# Fitting a nanobody to a bacterial UPF0235 protein

How do you cover a greasy patch bordered by charges? On the bacterial UPF0235 protein DRQ02_01205, strands and helices present leucines, isoleucines and a phenylalanine alongside arginine, lysine and glutamate. A binder has to shield the hydrocarbon from water without leaving polar groups stranded.

The target: MSKISVRVYPNASKDEILGFDGRGRLKVSVCVPPVKGAANKHLIKLLAKRLGIAKSQISILSGEKSRDKLIEISEIAESPADLLKEKSP

The starting nanobody: QVQLQESGGGLVQAGGSLRLSCAGSGRFDNVYLTAWFRQAPGKEREFVSSINTILDKLVYRDSVKGRFTIARDNAANAVYLQMNSLKPEDTAVYYCAARFIVPPDVYWGQGTQVTVSS

This is the structural model for those sequences.
């Protein structure tokens, strides 16, 4: 199990991972209003796609109603070497 | 533009140790997956070790388990490969590759030579 801090920016033009800030939080924009559940669903979908994991591996430990969230990621066995085969010199 | 640079290679006798580092210009704090590969003359490039700091996962090739340790130093914005109990069969050019969280590209270094004499 690993944990990551995320800051969510709702009402954006698109769902997008914006990178880490200087405090180790991952910045994410979502293209939906900050209504309960909608922004969280978009966040989980985006993280799952970017990390190549299932949505069921991602849970919100705290900050369900906050733009500052603590996310838990459970691990399923997968080889990182296979991910790097997609682009190599 | 991000460029990765390996360092720490060299000539060492069997049983010795070397510490490789992989550092990048720019925003290395956006790297979440770093892997080491190696290639000996006339052989295919092979996986050695990786660290994924989001999934909190370390992976080692079976032949280096217990001898090599991969670690990330956030203060130095670098990933290290500590290589202990080196053997002549570890002789190769060692490459680091890194995947960024944004953009989700993979970048490769130029390689550093490791030579282990018997």
């Amino acid at each position: 199990m690993s944990k990551i801090s995320v800051r969510v920016y709702p009402n954006a033009s698109k769902d997008e991972i914006l990178g880490f800030d200087g405090r180790g939080r991952l910045k994410v924009s979502v293209c939906v209003p900050p209504v309960k559940g909608a922004a969280n669903k978009h966040l989980i979908k985006l993280l799952a796609k970017r990390l190549g994991i299932a949505k069921s591996q991602i849970s919100i430990l705290s900050g369900e109603k906050s733009r500052d969230k603590l996310i838990e990621i459970s691990e399923i066995a997968e080889s990182p070497a296979d991910l790097l085969k997609e682009k190599s010199p | 533009q991000v460029q990765l640079q390996e360092s720490g290679g060299g000539l060492v006798q069997a049983g010795g140790s070397l510490r490789l580092s992989c550092a990048g210009s720019g925003r290395f704090d956006n790297v979440y997956l770093t892997a080491w590969f190696r290639q000996a003359p006339g052989k295919e490039r092979e996986f050695v070790s990786s660290i994924n700091t989001i999934l909190d996962k370390l992976v080692y090739r079976d032949s280096v388990k217990g001898r090599f340790t991969i670690a990330r130093d956030n203060a130095a914005n670098a990933v290290y490969l500590q290589m202990n109990s080196l053997k002549p069969e570890d002789t190769a050019v060692y490459y680091c590759a890194a995947r960024f969280i944004v953009p989700p590209d993979v970048y490769w270094g130029q390689g550093t030579q490791v030579t282990v004499s018997s």

None of these binders has been made or assayed; all structures and outcomes are computed. Numbering runs sequentially along each chain, not by an antibody scheme. Target residues are always marked as such, and all others belong to the binder's framework or its binding loops, CDR1 to CDR3. Each design modifies the baseline, the best design so far.

## The CDR loops and the hydrophobic patch

Problem: R27 in CDR1 has no steady contact, while I54 in CDR2 nestles against target I4, F20 and L51 and hydrogen-bonds through its backbone to target S2. Would R27→Y with I54→L change binding?

Solution: No, predicted binding is essentially the same, and the baseline stays. Y27 finds no partner. L54 loses the hydrogen bond but keeps its greasy neighbors, which may suffice.

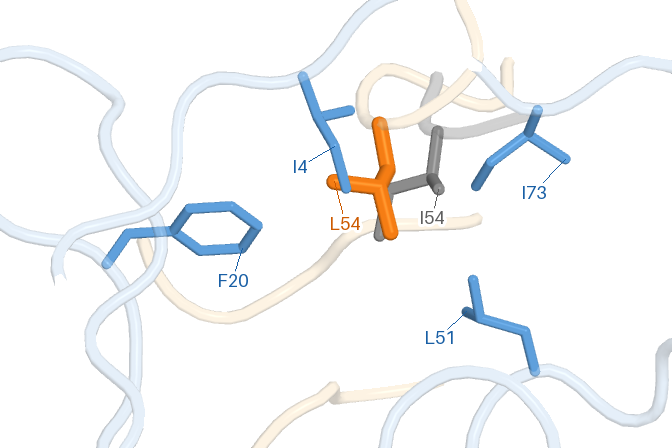
I54→L beside target I4, F20, L51 and I73, with the old side chain gray, the new one orange and target residues blue. Only one of the repeated predictions is pictured each time, with dashes for its possible hydrogen bonds; the text follows the consensus of the predictions, so the two can differ.

Problem: P103 in CDR3 makes no lasting contact. Would P103→G hurt the binder's grip?

Solution: No, binding is expected to hold steady, and the baseline is unchanged. The G103 backbone hydrogen-bonds to target R50, but I101 and P104 stop resting against that arginine, perhaps canceling the gain.

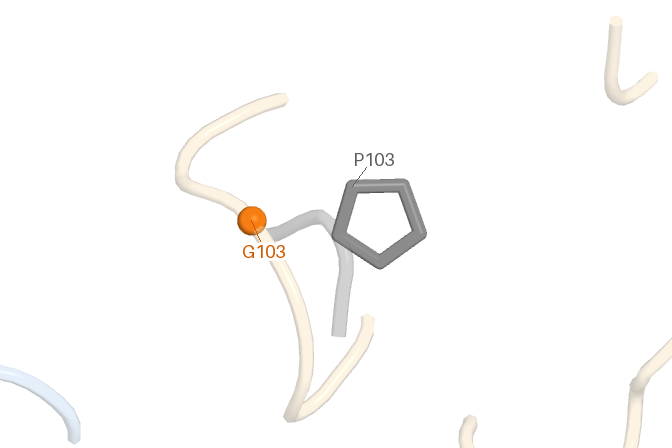
P103→G, with no target residue near enough to draw.

Problem: D29 in CDR1 only grazes target F20. Is D29→E an improvement?

Solution: Yes, a predicted improvement, and E29 joins the baseline. It still only grazes target F20. Elsewhere, A35 and F37 gain contact with target L84 and K85 respectively, but the contacts don't explain why a longer acid helps.

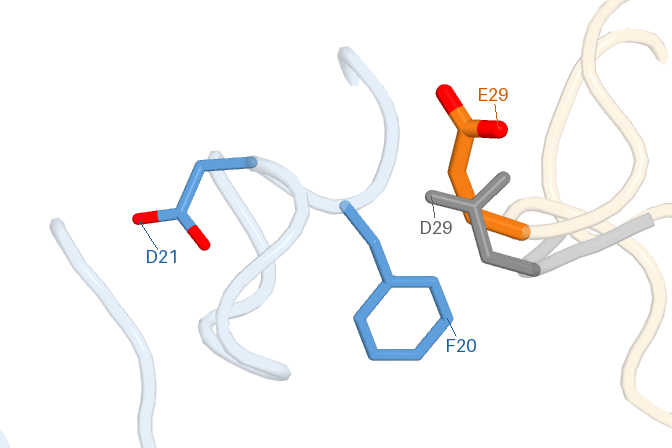
D29→E near target F20 and D21.

Problem: I54 sits against target I4, F20 and L51, and D56 against target S2, while A98 and R99 in CDR3 brush target L84. Do I54→L, D56→Y, A98→S and R99→Y make a better binder?

Solution: No, a far worse one by prediction, so all are dropped. No reliable bound arrangement emerges, leaving no contacts to show which substitution is responsible.

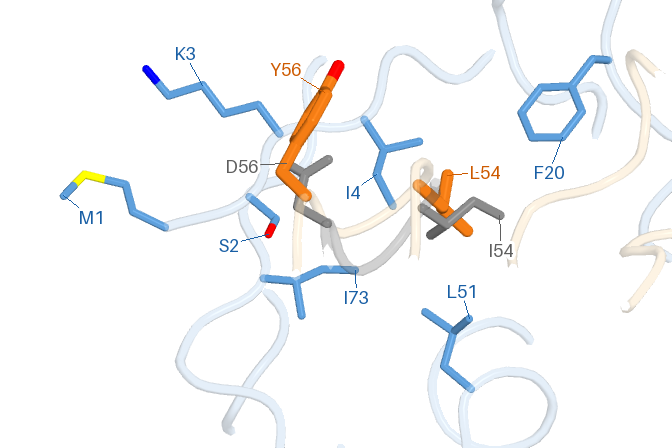
I54→L and D56→Y with target residues including S2, I4, F20 and L51.

Problem: In CDR1, Y32 touches target L51, L33 touches target L83 and L84, and A35 touches target L84. I54 lies against target I4, F20 and L51. Are Y32→A, L33→A, A35→D and I54→V worth making?

Solution: Probably not; binding is predicted to fall sharply, and the baseline stands. The binder cannot be placed with confidence. Trimming hydrophobic side chains while putting a charge beside a leucine plausibly undermines the interface.

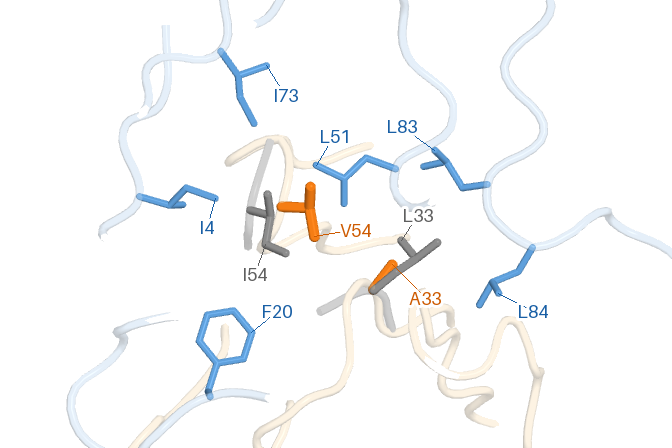
I54→V and L33→A, laid onto the earlier pose, near target I4, F20, L51, L83 and L84.

Problem: D56 in CDR2 leans on target S2. Is it correct that D56→Y alone outperforms the baseline?

Solution: No, it is predicted to underperform, and D56 stays. Y56 still meets target S2, and the L55 backbone adds a hydrogen bond there, so the contacts leave the loss unexplained.

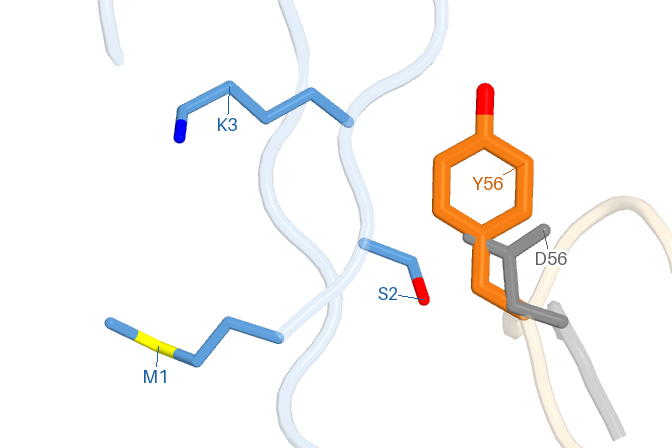
D56→Y beside target M1, S2 and K3.

## CDR3 and the helix bearing target R50

Problem: P103 has no steady partner, and P104 rests against target R50. Would P103→N with P104→G leave the nanobody binding any differently?

Solution: Yes, more strongly in the prediction, and both are carried forward. The new residues only skim target R50, but Y32 now hydrogen-bonds to its backbone. Framework R45 bonds to target S88 and R99 meets target L83, while F37 leaves target K85. Removing both rigid prolines may let the loop and its neighbors settle better.

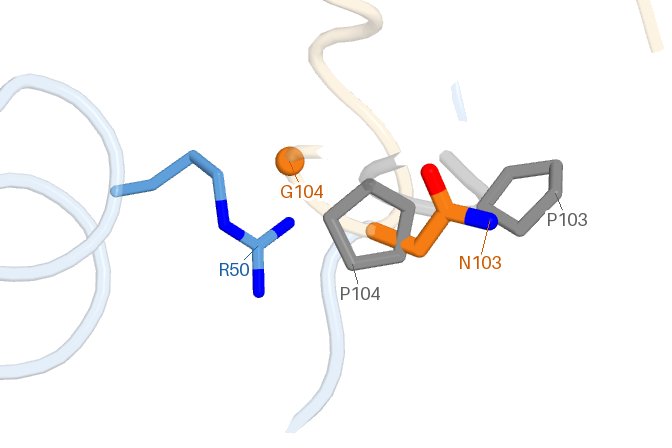
P103→N and P104→G beside target R50.

Problem: I101 tucks among target I17, F20 and L26, its backbone hydrogen-bonded to target R50. Would I101→R hurt the grip?

Solution: Yes, predicted binding weakens greatly, so I101 stays. No dependable pose remains. These nonpolar surroundings probably cannot repay the cost of stripping water from a long, charged side chain.

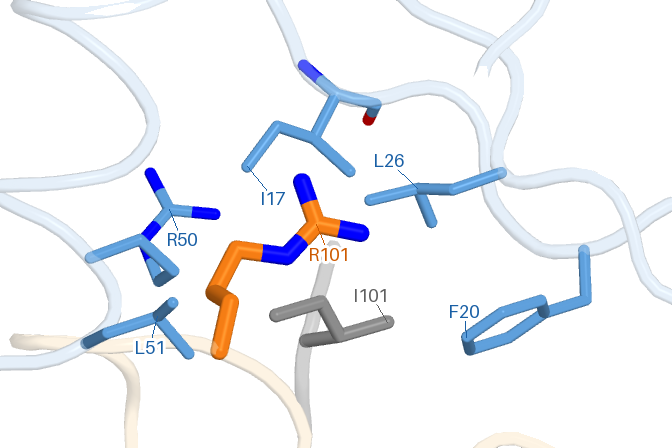
I101→R, laid onto the earlier pose, among target I17, F20, L26, R50 and L51.

## CDR2 along the target's strands and loop

Problem: S50 in CDR2 touches target P80, and N103 brushes target R50. Does S50→I with N103→R improve binding?

Solution: No, it is a predicted regression, and neither is kept. I50 meets target L83 instead, R103 grazes target R50 and P89, and R99 and framework W108 lose contacts. Crowding by isoleucine or repulsion between arginines could be responsible.

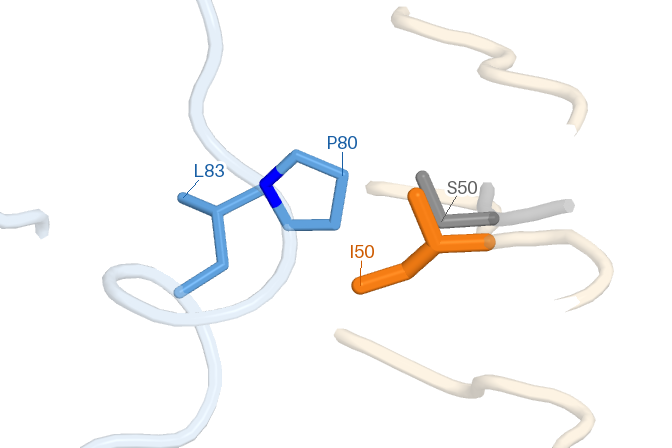
S50→I near target P80 and L83.

Problem: L33 contacts target L83 and L84; I54, target S2, I4 and L51; and L55, target I53 and I73. N103 skims target R50. Do L33→F, I54→F, L55→I and N103→T make a better binder?

Solution: No, a worse one as modelled, so the baseline holds. F33 adds target P80, F54 adds target F20, L26 and I73, and I55 trades target I53 for target S2, E75 and I76. However, Y32 loses its bond to target R50, and R99 leaves target L83. The added bulk may push other parts of the interface out of place.

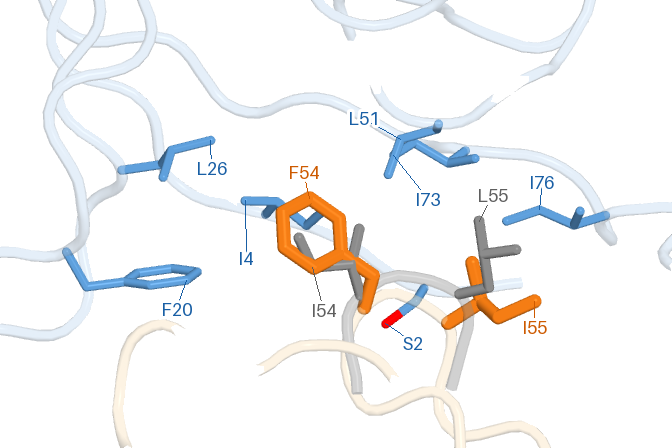
I54→F and L55→I among target residues including I4, F20, L26, L51 and I73.

Problem: S50 lies against target P80. Is S50→D worth it?

Solution: Not for binding; no change is expected, and S50 stays. D50 hydrogen-bonds to the backbone of target A81 while R45 loses its bond to target S88, possibly an even trade.

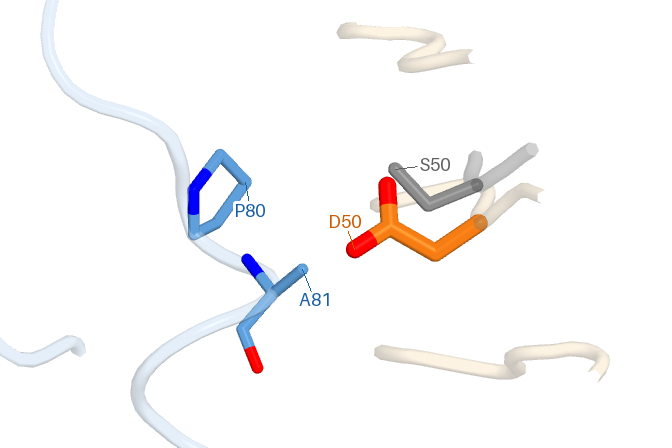
S50→D beside target P80 and A81.

Problem: D56 now only grazes target S2 and E75, and K57 rests on target E75. Is it correct that D56→R with K57→R beats the baseline?

Solution: No, predicted binding is on par, and the baseline remains. R56 settles against target S2 and R57 hydrogen-bonds to the backbone of target A77. Those gains may be offset as V59 leaves target P80 and R45 releases target S88.

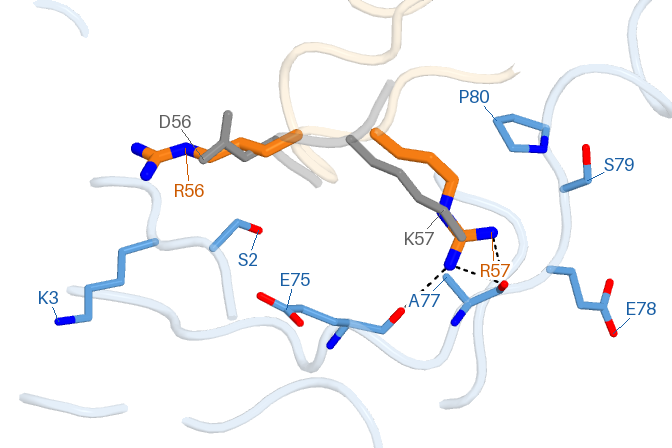
D56→R and K57→R near target residues including S2, E75, A77 and P80.

Problem: D56 brushes target S2 and E75, K57 contacts target E75, and F100 and N103 in CDR3 skim target R50. Would D56→R, K57→Y, F100→S and N103→G alter binding?

Solution: Yes, it is predicted to strengthen, and this becomes the baseline. R56 meets target S2, Y57 lies against target A77, and I101 gains target L51, although R45, V102 and W108 give up contacts. S100 and G103 still only skim target R50. Smaller neighbors may help seat I101, or the tyrosine may add useful surface, but no substitution can be credited alone.

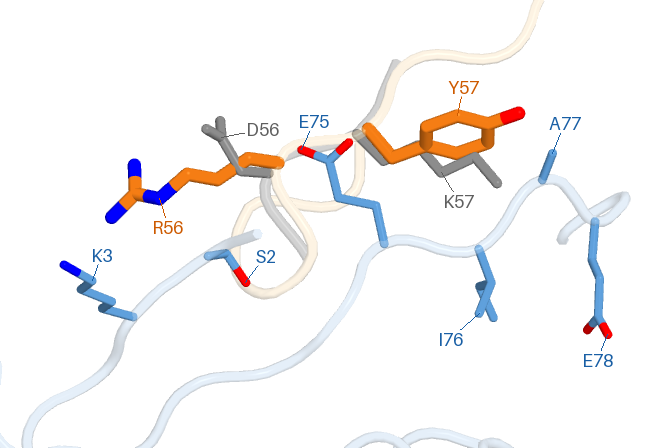
K57→Y and D56→R near target residues including S2, E75 and A77.

## Around target F20, R50 and A77

Problem: In CDR3, A98 lightly touches target L84, and G104 lightly touches target R50. Would A98→N with G104→A hurt the grip?

Solution: Yes, weaker binding is predicted, and both are set aside. N98 has no steady contact. A104 presses against target R50, but R99 loses its hydrogen bond to that residue's backbone, and L55 leaves target I73. Either larger side chain might shift the loop.

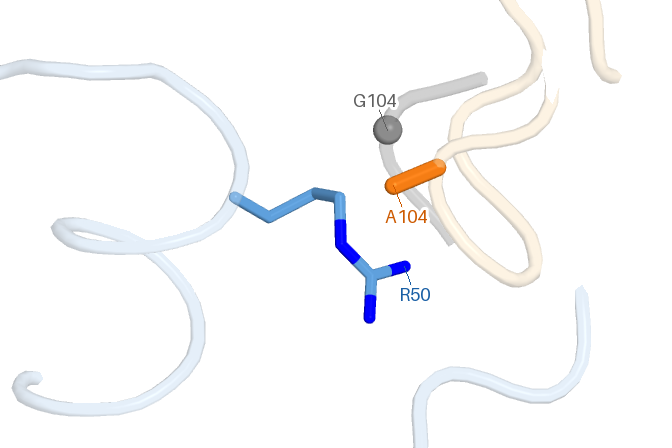
G104→A beside target R50.

Problem: N30 in CDR1 hydrogen-bonds to the backbone of target F20. Is N30→D an improvement?

Solution: No, computed binding is neither better nor worse, so N30 stays. The similarly shaped aspartate also bonds to that backbone, which may be why little changes even though R27 adds a bond there.

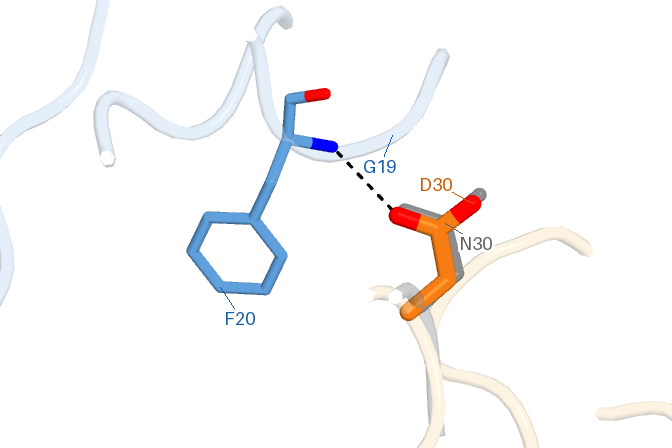
N30→D beside target G19 and F20.

Problem: V102 in CDR3 makes glancing contact with target I17, L18, G19 and R50. Does V102→N make this a better binder?

Solution: No, a worse one by prediction, and V102 is retained. N102 touches target E16 and hydrogen-bonds to target I17 and R50. Despite further gains in CDR2, the hydrogen bonds of N30, Y32 and I54 are lost. Satisfying the new amide may pull the binder out of register.

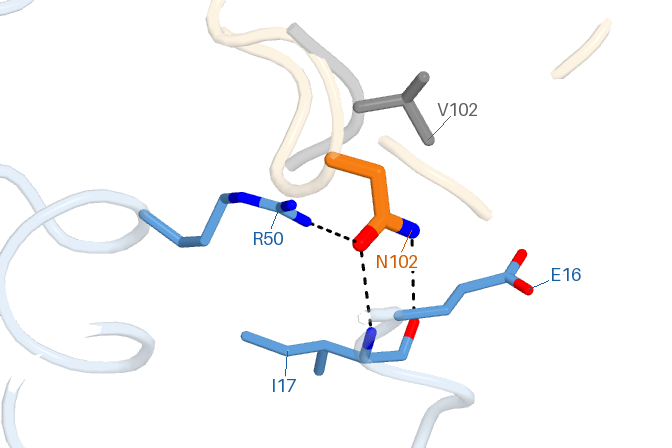
V102→N near target E16, I17 and R50, with the old binder laid onto the new pose.

Problem: In CDR2, R56 touches target S2 and Y57 touches target A77. Is the swap R56→Y with Y57→R worthwhile?

Solution: Not for binding; no change is predicted, and the baseline stays. Y56 keeps target S2, R57 bonds to the backbone of target I76 and touches target E78, and N52 bonds to that glutamate. This edge seems to accept more than one arrangement.

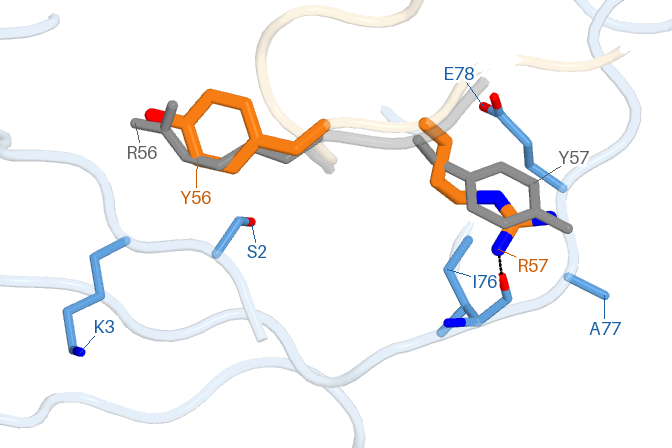
R56→Y and Y57→R near target S2, K3, I76, A77 and E78.

Problem: Y57 rests on target A77 and V59 on target P80. I101 nestles among target I17, F20, L26, R50 and L51, while G104 grazes target R50. Is it correct that Y57→M, V59→Y, I101→P and G104→R together outperform the baseline?

Solution: No, predicted binding is far weaker, and none is kept. Y59 holds target P80 and bonds to the backbone of target E78, but M57 has no steady partner. P101 retains only target I17 and, lacking an amide hydrogen, loses the backbone bond to target R50. R104 touches target K87 and sits near target K49 and R50. Lost packing and charge repulsion are both likely contributors.

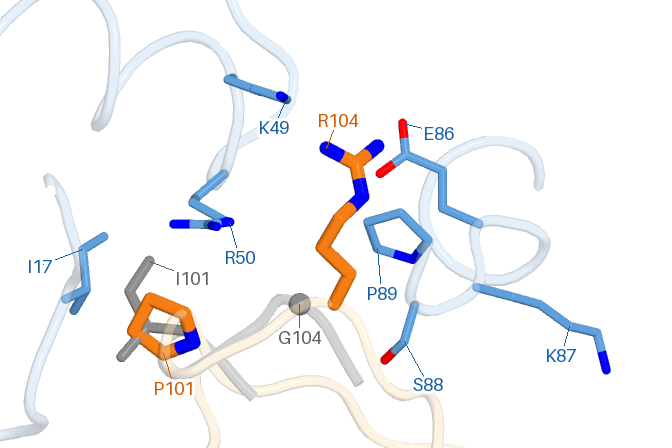
I101→P and G104→R near target residues including I17, K49, R50 and K87.

## What this target wants

The best design overall carries D29→E, D56→R, K57→Y, F100→S, P103→G and P104→G, and is predicted to bind far better than the starting nanobody.

Its sequence: QVQLQESGGGLVQAGGSLRLSCAGSGRFENVYLTAWFRQAPGKEREFVSSINTILRYLVYRDSVKGRFTIARDNAANAVYLQMNSLKPEDTAVYYCAARSIVGGDVYWGQGTQVTVSS

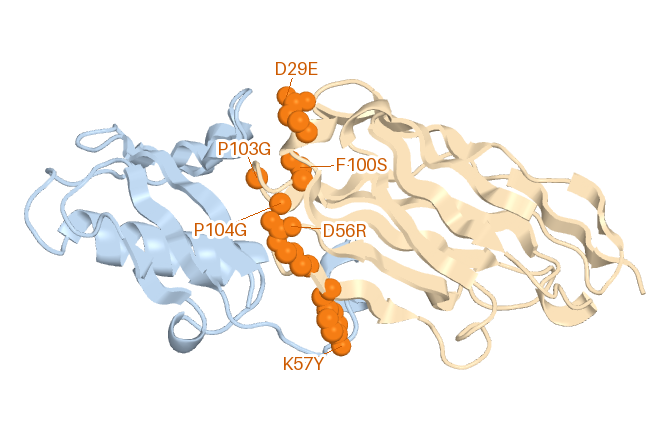
The final complex, with the target pale blue, the binder pale orange and side chains that differ from the start as orange spheres.

The predictions favor a hydrophobic center of moderately sized side chains. The clearest case is I101, among target I17, F20, L26 and L51. Y32 and I54 also cover target L51, L55 meets target I73, and L33, F37, F47, V59 and V106 cover the helix bearing target P80, L83 and L84. Hydrogen bonds surround this center: N30 to target F20, I54 to target S2, and Y32, R99 and I101 to target R50.

The predictions also favor glutamate at binder position 29 and, in combination, small or flexible residues at 100, 103 and 104 with an arginine and tyrosine pair at 56 and 57, in either order. They argue against arginine at 101, asparagine at 102, and tyrosine at 56 while K57 remains. Less certainly, since these substitutions come in groups, they disfavor proline at 101, added positive charge near target R50, and shrinking or enlarging the central side chains together. A new contact is no guarantee of a predicted gain, so check what it displaces.